Mutating a helical minibinder against an archaeal DUF3227 protein

The target was a DUF3227 domain-containing protein from a Candidatus Bathyarchaeota archaeon, possibly just one domain of it: MGLVRMACGEDKEIIEVFRNVFRRVISSCLGGSVVEAVLFLLRERLRRDPFEVLWDDPKAFYSEMFRVFGDGAKVLVSVLVVGINNKYGLREDPSRLLEVMRSGQGSPDYVRSFMRRVAEVAGGE

The starting binder was this 91-residue minibinder: DDEVEELLEEFEDLIIKFLIKIFRELIKFLFRLKDRKFSDPEDEEEYKRLFKRVVKFATIVLDMIIKLGDPEYADELLKLESEVDYIYLQD

The two are predicted to dock like this:
């Protein structure tokens, strides 16, 4: 059984909740149209749901963000993490998350743990 | 407090550059769609819907850039507006 194909309903549920959190947080900071434009560009370049790529391969996700947005990718991730912390009371370090995504060290386990924590606090809404 | 304020300043400096990059990527995508030839009418209709959606995104992003009104980017804004005008004139 392939791990990707055996991604259970829990993984898909986490991804869906995280996608909604991403939309809410970034929309409150940058506007809904920016959010949709970003997601559109990422989907076009990744050829997949960007949040499935984030779950499977955070380094690939960040690399594509960087290719499209340059230093804007760093800003977007930082805004997301700070916004999530403020909205949901988490204490994730934006620099730590960025380094894990860029280097690939500890990824995807670290990023999945973050996405799961976000889904747990936001999913209870 | 100083760290948060510094992040906000960095964000403000980068947001217009970020929006311009988004806009330019949307425009590049629109040019690819306009140049695409379609032999299947269903494919053409799907691409027409996609084209309108992306034009809407580009228009909204451009409006945000204009509303920021940063004089440092005034020349860049003129270039962006001319690219949009070109696309609209071909519709």
């Amino acid at each position: 059984m392939g791990l990707v194909r055996m991604a259970c309903g829990e993984d898909k549920e986490i991804i869906e909740v995280f996608r909604n959190v991403f939309r809410r947080v970034i929309s409150s900071c940058l506007g809904g149209s920016v959010v949709e434009a970003v997601l559109f560009l990422l989907r076009e370049r990744l050829r997949r749901d960007p949040f499935e790529v984030l779950w499977d391969d955070p380094k690939a996700f960040y690399s594509e963000m960087f290719r499209v947005f340059g230093d804007g990718a760093k800003v977007l991730v930082s805004v997301l993490v700070v916004g999530i912390n403020n909205k949901y009371g988490l204490r994730e370090d934006p620099s730590r998350l960025l380094e894990v995504m860029r280097s690939g060290q500890g990824s995807p386990d670290y990023v999945r743990s973050f996405m799961r924590r976000v889904a747990e606090v936001a999913g209870g809404e | 407090d100083d760290e948060v304020e510094e992040l906000l300043e960095e964000f403000e400096d980068l947001i217009i550059k970020f929006l311009i990059k988004i806009f330019r990527e949307l425009i590049k995508f629109l040019f690819r769609l306009k140049d695409r030839k379609f032999s299947d009418p269903e494919d053409e209709e799907e691409y027409k819907r996609l084209f309108k959606r992306v034009v809407k995104f580009a228009t909204i992003v451009l409006d945000m850039i204009i509303k920021l009104g940063d004089p440092e980017y005034a020349d860049e804004l003129l270039k962006l507006e001319s690219e949009v005008d070109y696309i609209y004139l071909q519709d």

The site was a largely hydrophobic, helical surface formed by target residues C29 to R45 and F66 to N86. On the binder's first helix, F11 and L14 lay against target V75, F18, K21 and I22 gathered around target F69, and E25, L26 and F29 covered target F40, L41 and E44. The second helix ran past target S33, V34, E36 and F40.

All structures and binding effects here were computed from models of the complex, not measured. Each variant was compared with the reference, meaning the best design up to that point.

The first variant was E25→R, at a first-helix glutamate that rested on target L41. It was predicted to impair binding. The model could not place this binder with confidence, so the reason was uncertain, though a positive charge near target R45 and R67 could have been unwelcome.

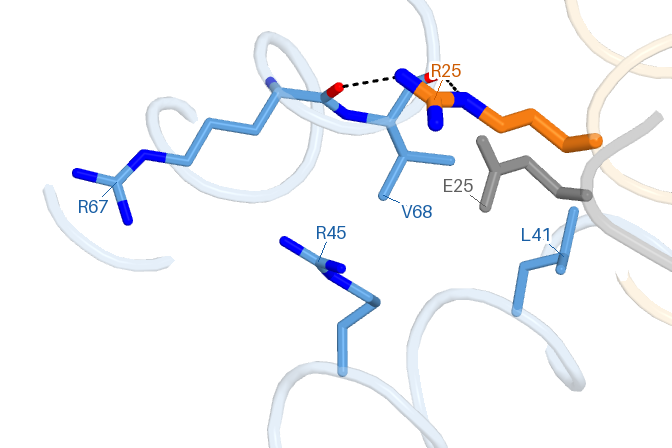
E25→R near target L41, R45, R67 and V68, with the old side chain in gray, the new one in orange and target residues in blue. Only one of the repeated predictions is pictured each time, with dashes for its possible hydrogen bonds; the description keeps to bonds found in a majority of the models.

K21→R changed a lysine that lay against target F69. This variant was expected to be a much stronger binder and became the reference. The arginine kept the F69 contact and added hydrogen bonds to the backbone of target R67 and V68. Its guanidinium group can donate to several carbonyls at once, which may have suited this end of a target helix.

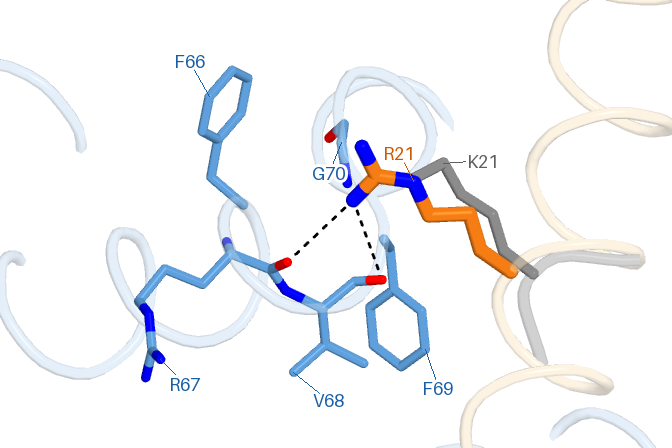
K21→R beside target R67, V68 and F69.

At the binder's N-terminus, D1→E lengthened a residue that only grazed target N86. Predicted binding stayed about the same, and the mutation was not kept. The glutamate found no lasting partner, and binder L14 lost a contact with target D71. Neither contact seemed to matter much.

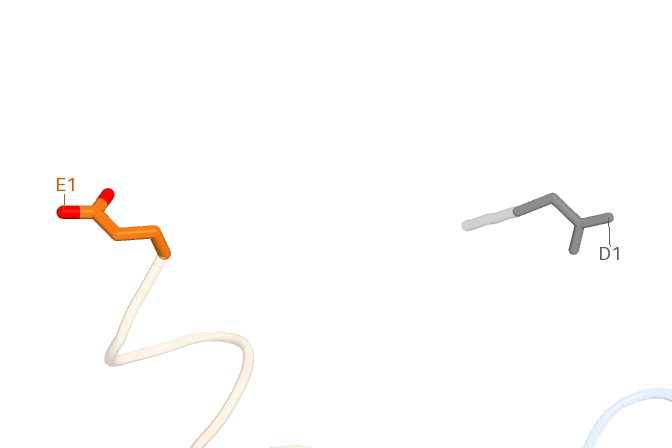
D1→E, with the old binder laid onto the new pose and no target residue close enough to draw.

E25→R was then tried with R21 in place. In this reference, E25 touched target L41 and V68 and formed a salt bridge with target R45. The mutation was expected to hurt badly. Again no reliable pose emerged, but swapping an attractive charge pair for a repulsive one was a plausible cause.

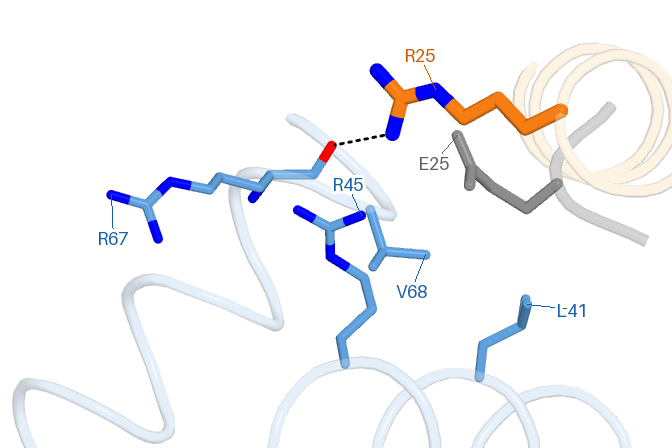
E25→R in the R21 background, near target L41, R45, R67 and V68.

F18→W enlarged a first-helix ring that sat among target V38, F69 and G72. The result was predicted to be a weaker binder. Tryptophan stayed on G72 but left V38 and F69 for target L30, V75 and L76, while binder F11 traded target K74 and S78 for C29 and L30. Glycine leaves a hollow that a flat ring can fill, and the larger indole probably could not fit there without disturbing its neighbors.

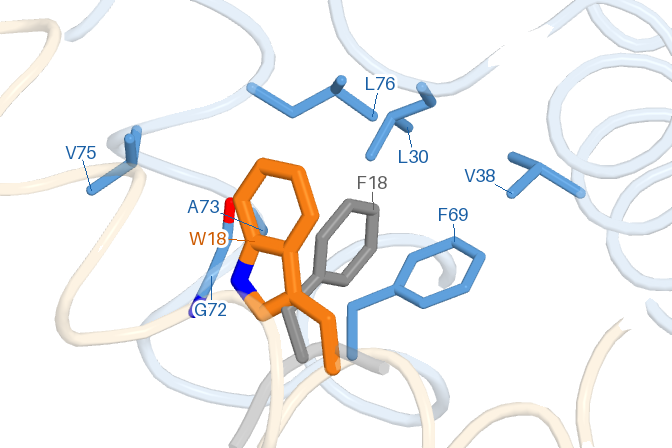
F18→W among target L30, V38, F69, G72, V75 and L76.

E25→Y put an aromatic ring in place of the glutamate that touched target L41 and V68 and paired with R45. It was predicted to impair binding severely, and the binder's placement was too uncertain to read contacts from. Since tyrosine is neutral, repulsion could not explain every substitution here. Loss of the acid, or the added bulk, fitted both tyrosine and arginine.

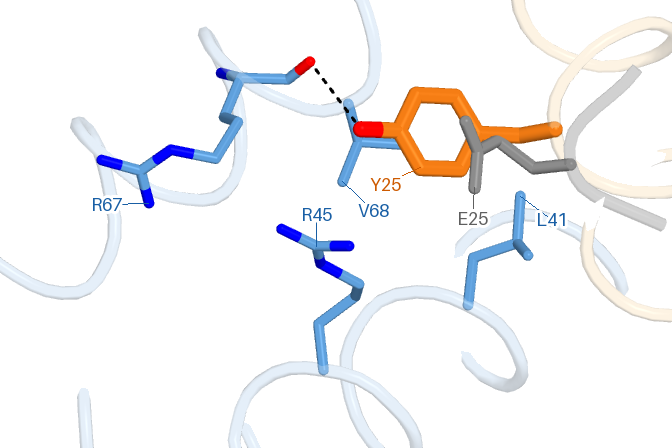
E25→Y near target L41, R45, R67 and V68.

Near the start of the first helix, E3→L replaced a glutamate that just brushed target V82 and N86. This was expected to hurt. Leucine made no consistent contact, and binder V4 came off target C29. The change may have left a greasy side chain exposed with nothing to bury against.

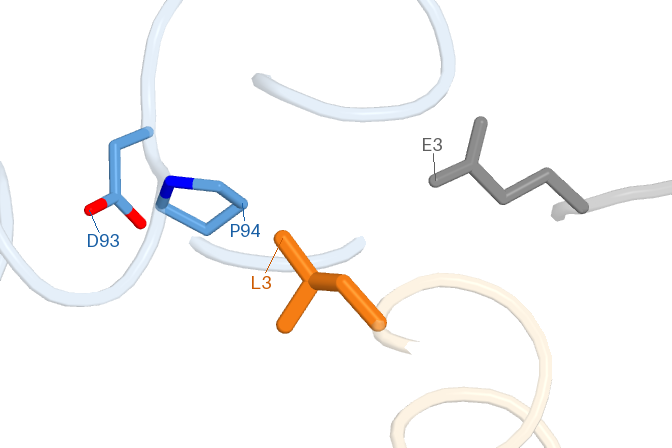
E3→L, with the old binder laid onto the new pose and target D93 and P94 drawn.

F11→V shrank a first-helix residue that spanned target K74, V75 and S78. The prediction was for a much weaker binder. Valine reached only V75, so the phenyl ring's breadth was probably what mattered. Valine is also less comfortable in a helix.

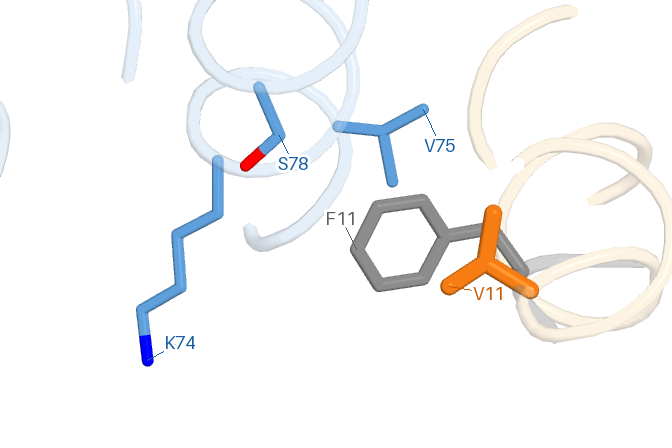
F11→V facing target K74, V75 and S78.

On the second helix, F57→I replaced a ring that leaned on target E36. It was predicted to improve binding and was carried forward. Isoleucine touched both E36 and target A37, and binder R53 gained a salt bridge with E36, although binder L14 lost target D71. The smaller side chain likely let the helices sit closer and left room for that charge pair.

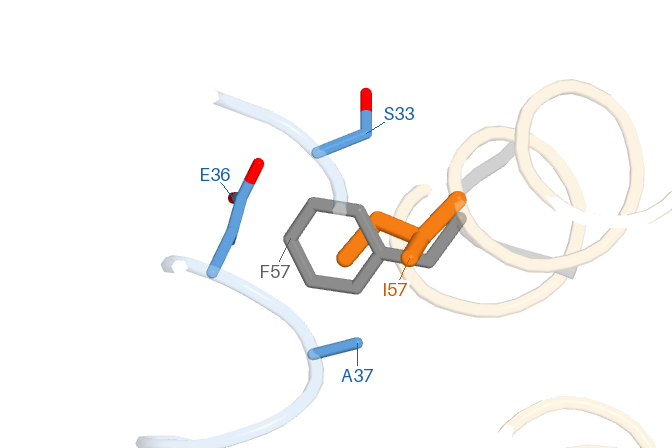
F57→I against target S33, E36 and A37.

Farther along that helix, M64→E introduced a charge where methionine had touched target V34. Little change in binding was expected, and the reference stayed. The glutamate only skimmed target S33, suggesting that the methionine contact had been dispensable.

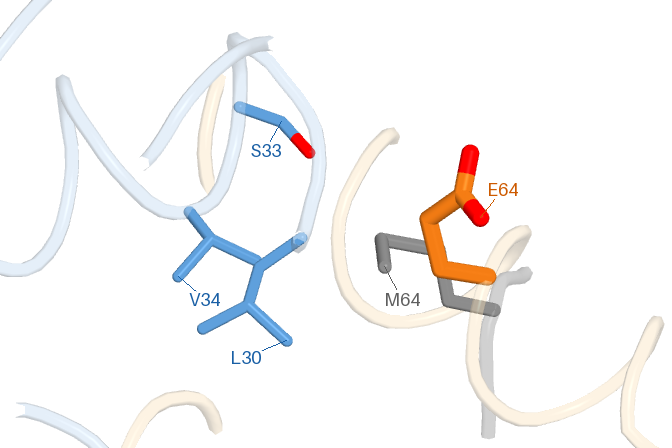
M64→E near target L30, S33 and V34.

V61→F added bulk at a second-helix position with no stable target contact. The variant was expected to be a weaker binder. The ring did reach target S33, V34 and A37, but binder I57 lost A37, I60 lost S33 and M64 lost V34. It apparently acted as a wedge, gaining contacts at its neighbors' expense.

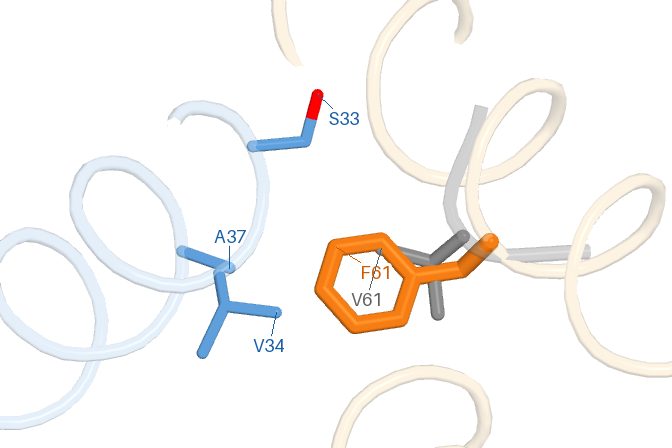
V61→F facing target S33, V34 and A37.

Back on the first helix, V4→Y replaced a valine nestled against target C29 and V82. A large loss of binding was predicted. Tyrosine held no steady contact with the target, probably because it was too big for the space that valine had occupied.

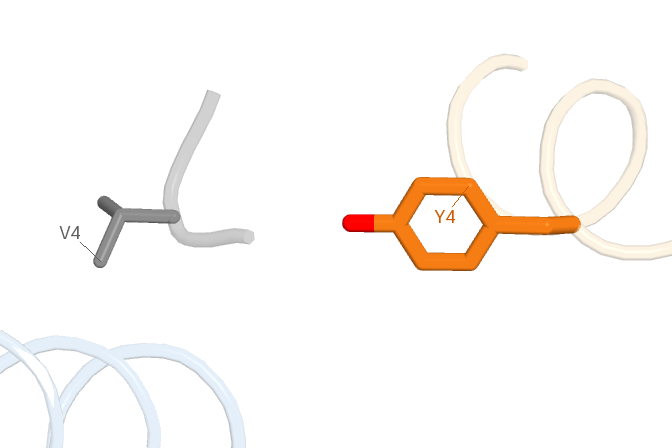
V4→Y, with the old binder laid onto the new pose and no target residue near enough to show.

L19→K changed a first-helix leucine that was only lightly in contact with target V34. It was predicted to make no real difference and was left behind. Lysine lay against V34, presumably using its hydrocarbon stem, while binder M64 lost that contact. Binder V4, I15 and V61 picked up target N86, L30 and S33, respectively, with no evident net benefit.

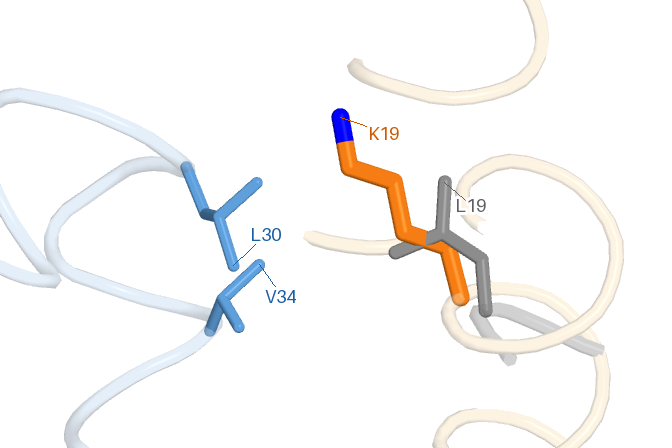
L19→K near target L30 and V34.

I22→L moved a side-chain branch at a first-helix position that rested on target F69. This was expected to hurt binding. Yet leucine kept F69 and added target V34, A37 and V38, while binder L26 shifted from target F40 to A37. That shift may have been costly, but the contacts did not clearly explain the result.

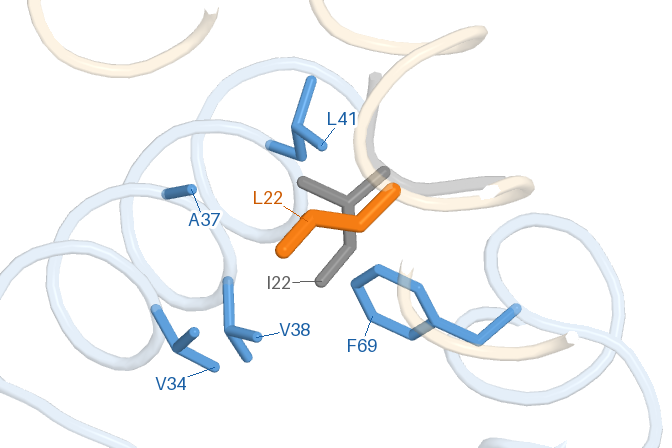
I22→L among target V34, A37, V38, L41 and F69.

The triple mutation L14→F/R21→K/I22→V altered the middle of the first helix. L14 had touched target V75, R21 and I22 had shared target F69, and R21 had bonded to the backbone of target R67 and V68. Together the changes were predicted to impair binding sharply. F14 had no steady contact, and K21 and V22 kept F69, but the backbone bonds were gone. Binder F11 also traded target S78 for L30. No single mutation could be assigned the blame.

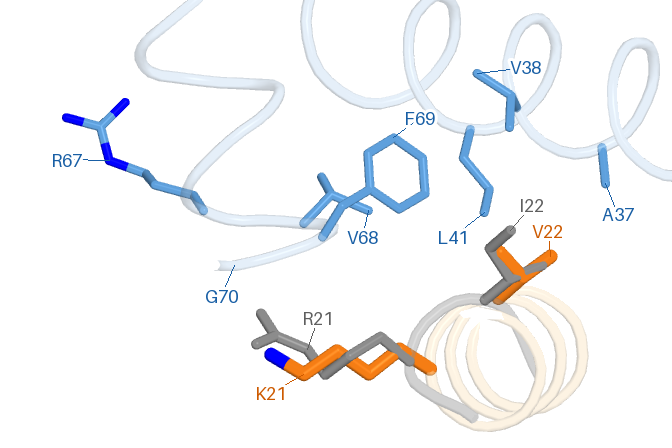
R21→K/I22→V, from the triple mutation, near target V38, L41, R67, V68 and F69.

V4→I added one carbon to the valine that touched target C29 and V82. Binding was expected to be essentially unchanged, so valine stayed. Isoleucine preserved both contacts and reached target G83. Taken with the tyrosine variant, this suggested room for a slightly longer aliphatic group but not a large ring.

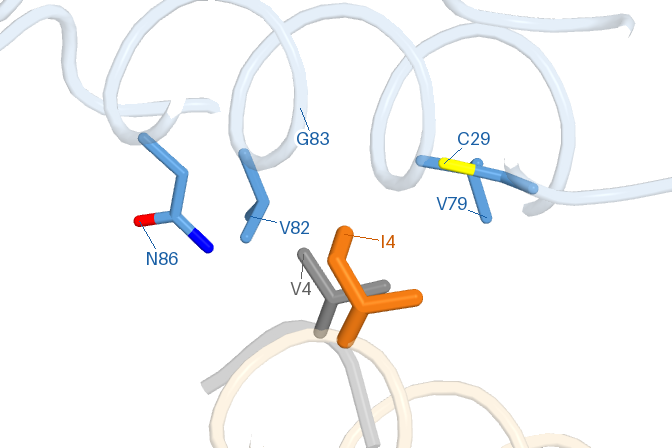
V4→I beside target C29, V82 and G83.

R21→T shortened the residue that lay on target F69 and hydrogen-bonded to the backbone of target R67 and V68. The variant was predicted to bind about as well as the reference, which kept its arginine. Threonine retained F69 without the hydrogen bonds, and binder L26 gained target A37. Those bonds therefore seemed inessential, at least with I57 present, and might not have been the whole reason arginine had outdone lysine.

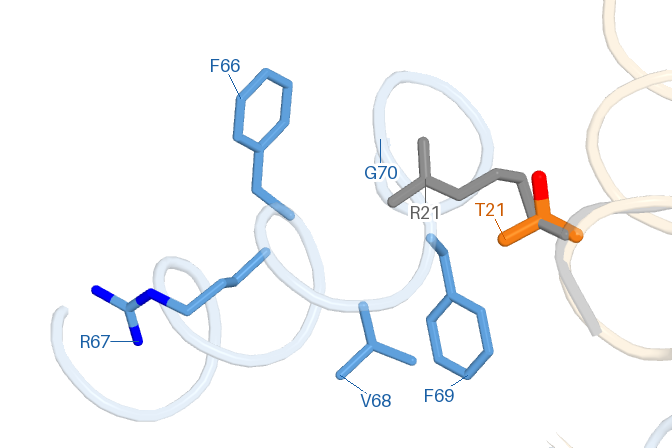
R21→T beside target R67, V68 and F69.

K56→R/I60→M/M64→E changed the second helix, where K56 had no regular target contact, I60 touched target S33 and M64 touched target V34. The combination was expected to help and became the reference. R56 still had no steady partner, M60 stayed on S33, and E64 grazed it. Elsewhere, binder I15 gained target L30 and binder V61 gained S33, hinting at a snugger fit. M64→E alone had been neutral in the predictions, but the gain could not be traced to any one mutation.

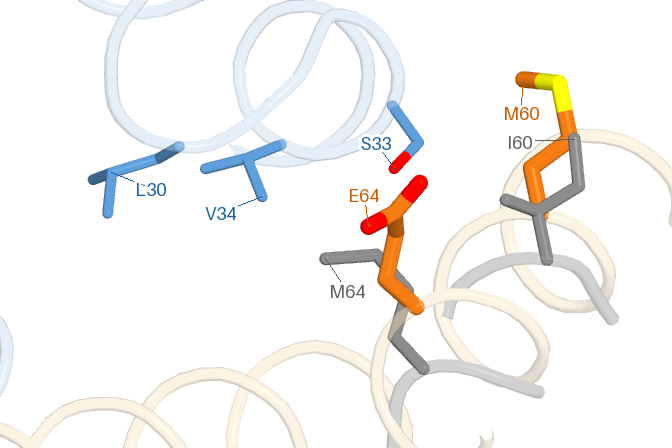
I60→M/M64→E, from the triple mutation, near target L30, S33 and V34.

V61→F was tried in this background, where the valine now touched target S33. It was predicted to give a much weaker binder. The ring contacted target S33 and V34, but binder M60 lost S33, I57 lost target E36 and L26 lost target F40. As before, it seemed to prop the second helix away from the target.

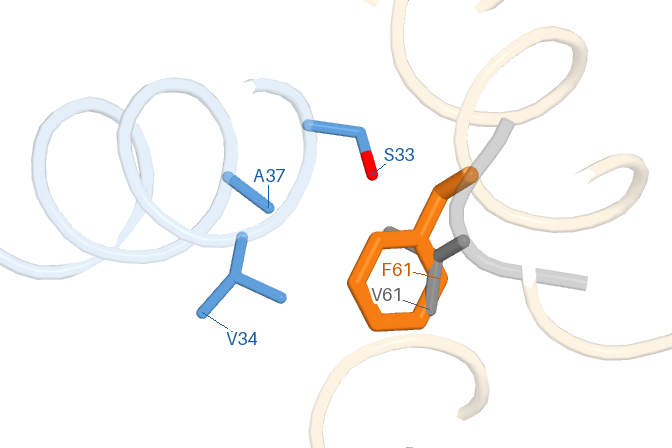
V61→F in the R56/M60/E64 background, facing target S33, V34 and A37.

The best design overall carried K21→R/K56→R/F57→I/I60→M/M64→E. It had a confidently modelled interface and was expected to be a much stronger binder than the starting design. Its sequence was: DDEVEELLEEFEDLIIKFLIRIFRELIKFLFRLKDRKFSDPEDEEEYKRLFKRVVRIATMVLDEIIKLGDPEYADELLKLESEVDYIYLQD

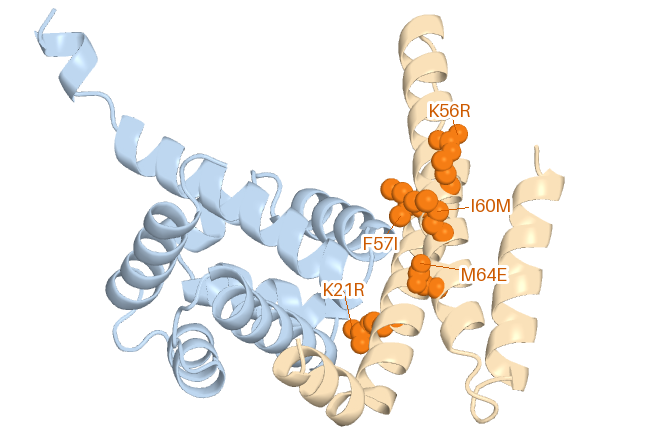
The final complex, with the target in pale blue, the binder in pale orange and side chains that differ from the start as orange spheres.

Against this target, the predictions favored a closely fitted hydrophobic stripe along the binder's first helix. That meant valine or isoleucine at 4 by target V82, the broad ring of F11 over target V75 and S78, F18 over target G72, and I22 on target F69. Position 25 did best as glutamate, on target L41 and near R45. At 21, arginine was favored over lysine, though threonine also served in a later background. Binder L7 lay on target S78, V79 and V82, and L26, F29, L50 and V54 surrounded target F40, but none of these was mutated.

On the second helix, the predictions favored non-aromatic side chains facing target S33 to A37, namely I57 and V61, with M60 arriving as part of a combination. Binder positions 19 and 64 tolerated charge. The changes to avoid were large rings at 4 or 61, tryptophan at 18, valine at 11, leucine at 3 or 22, and arginine or tyrosine at 25. Touching more target residues was not enough to improve predicted binding, especially when the new side chain displaced its neighbors.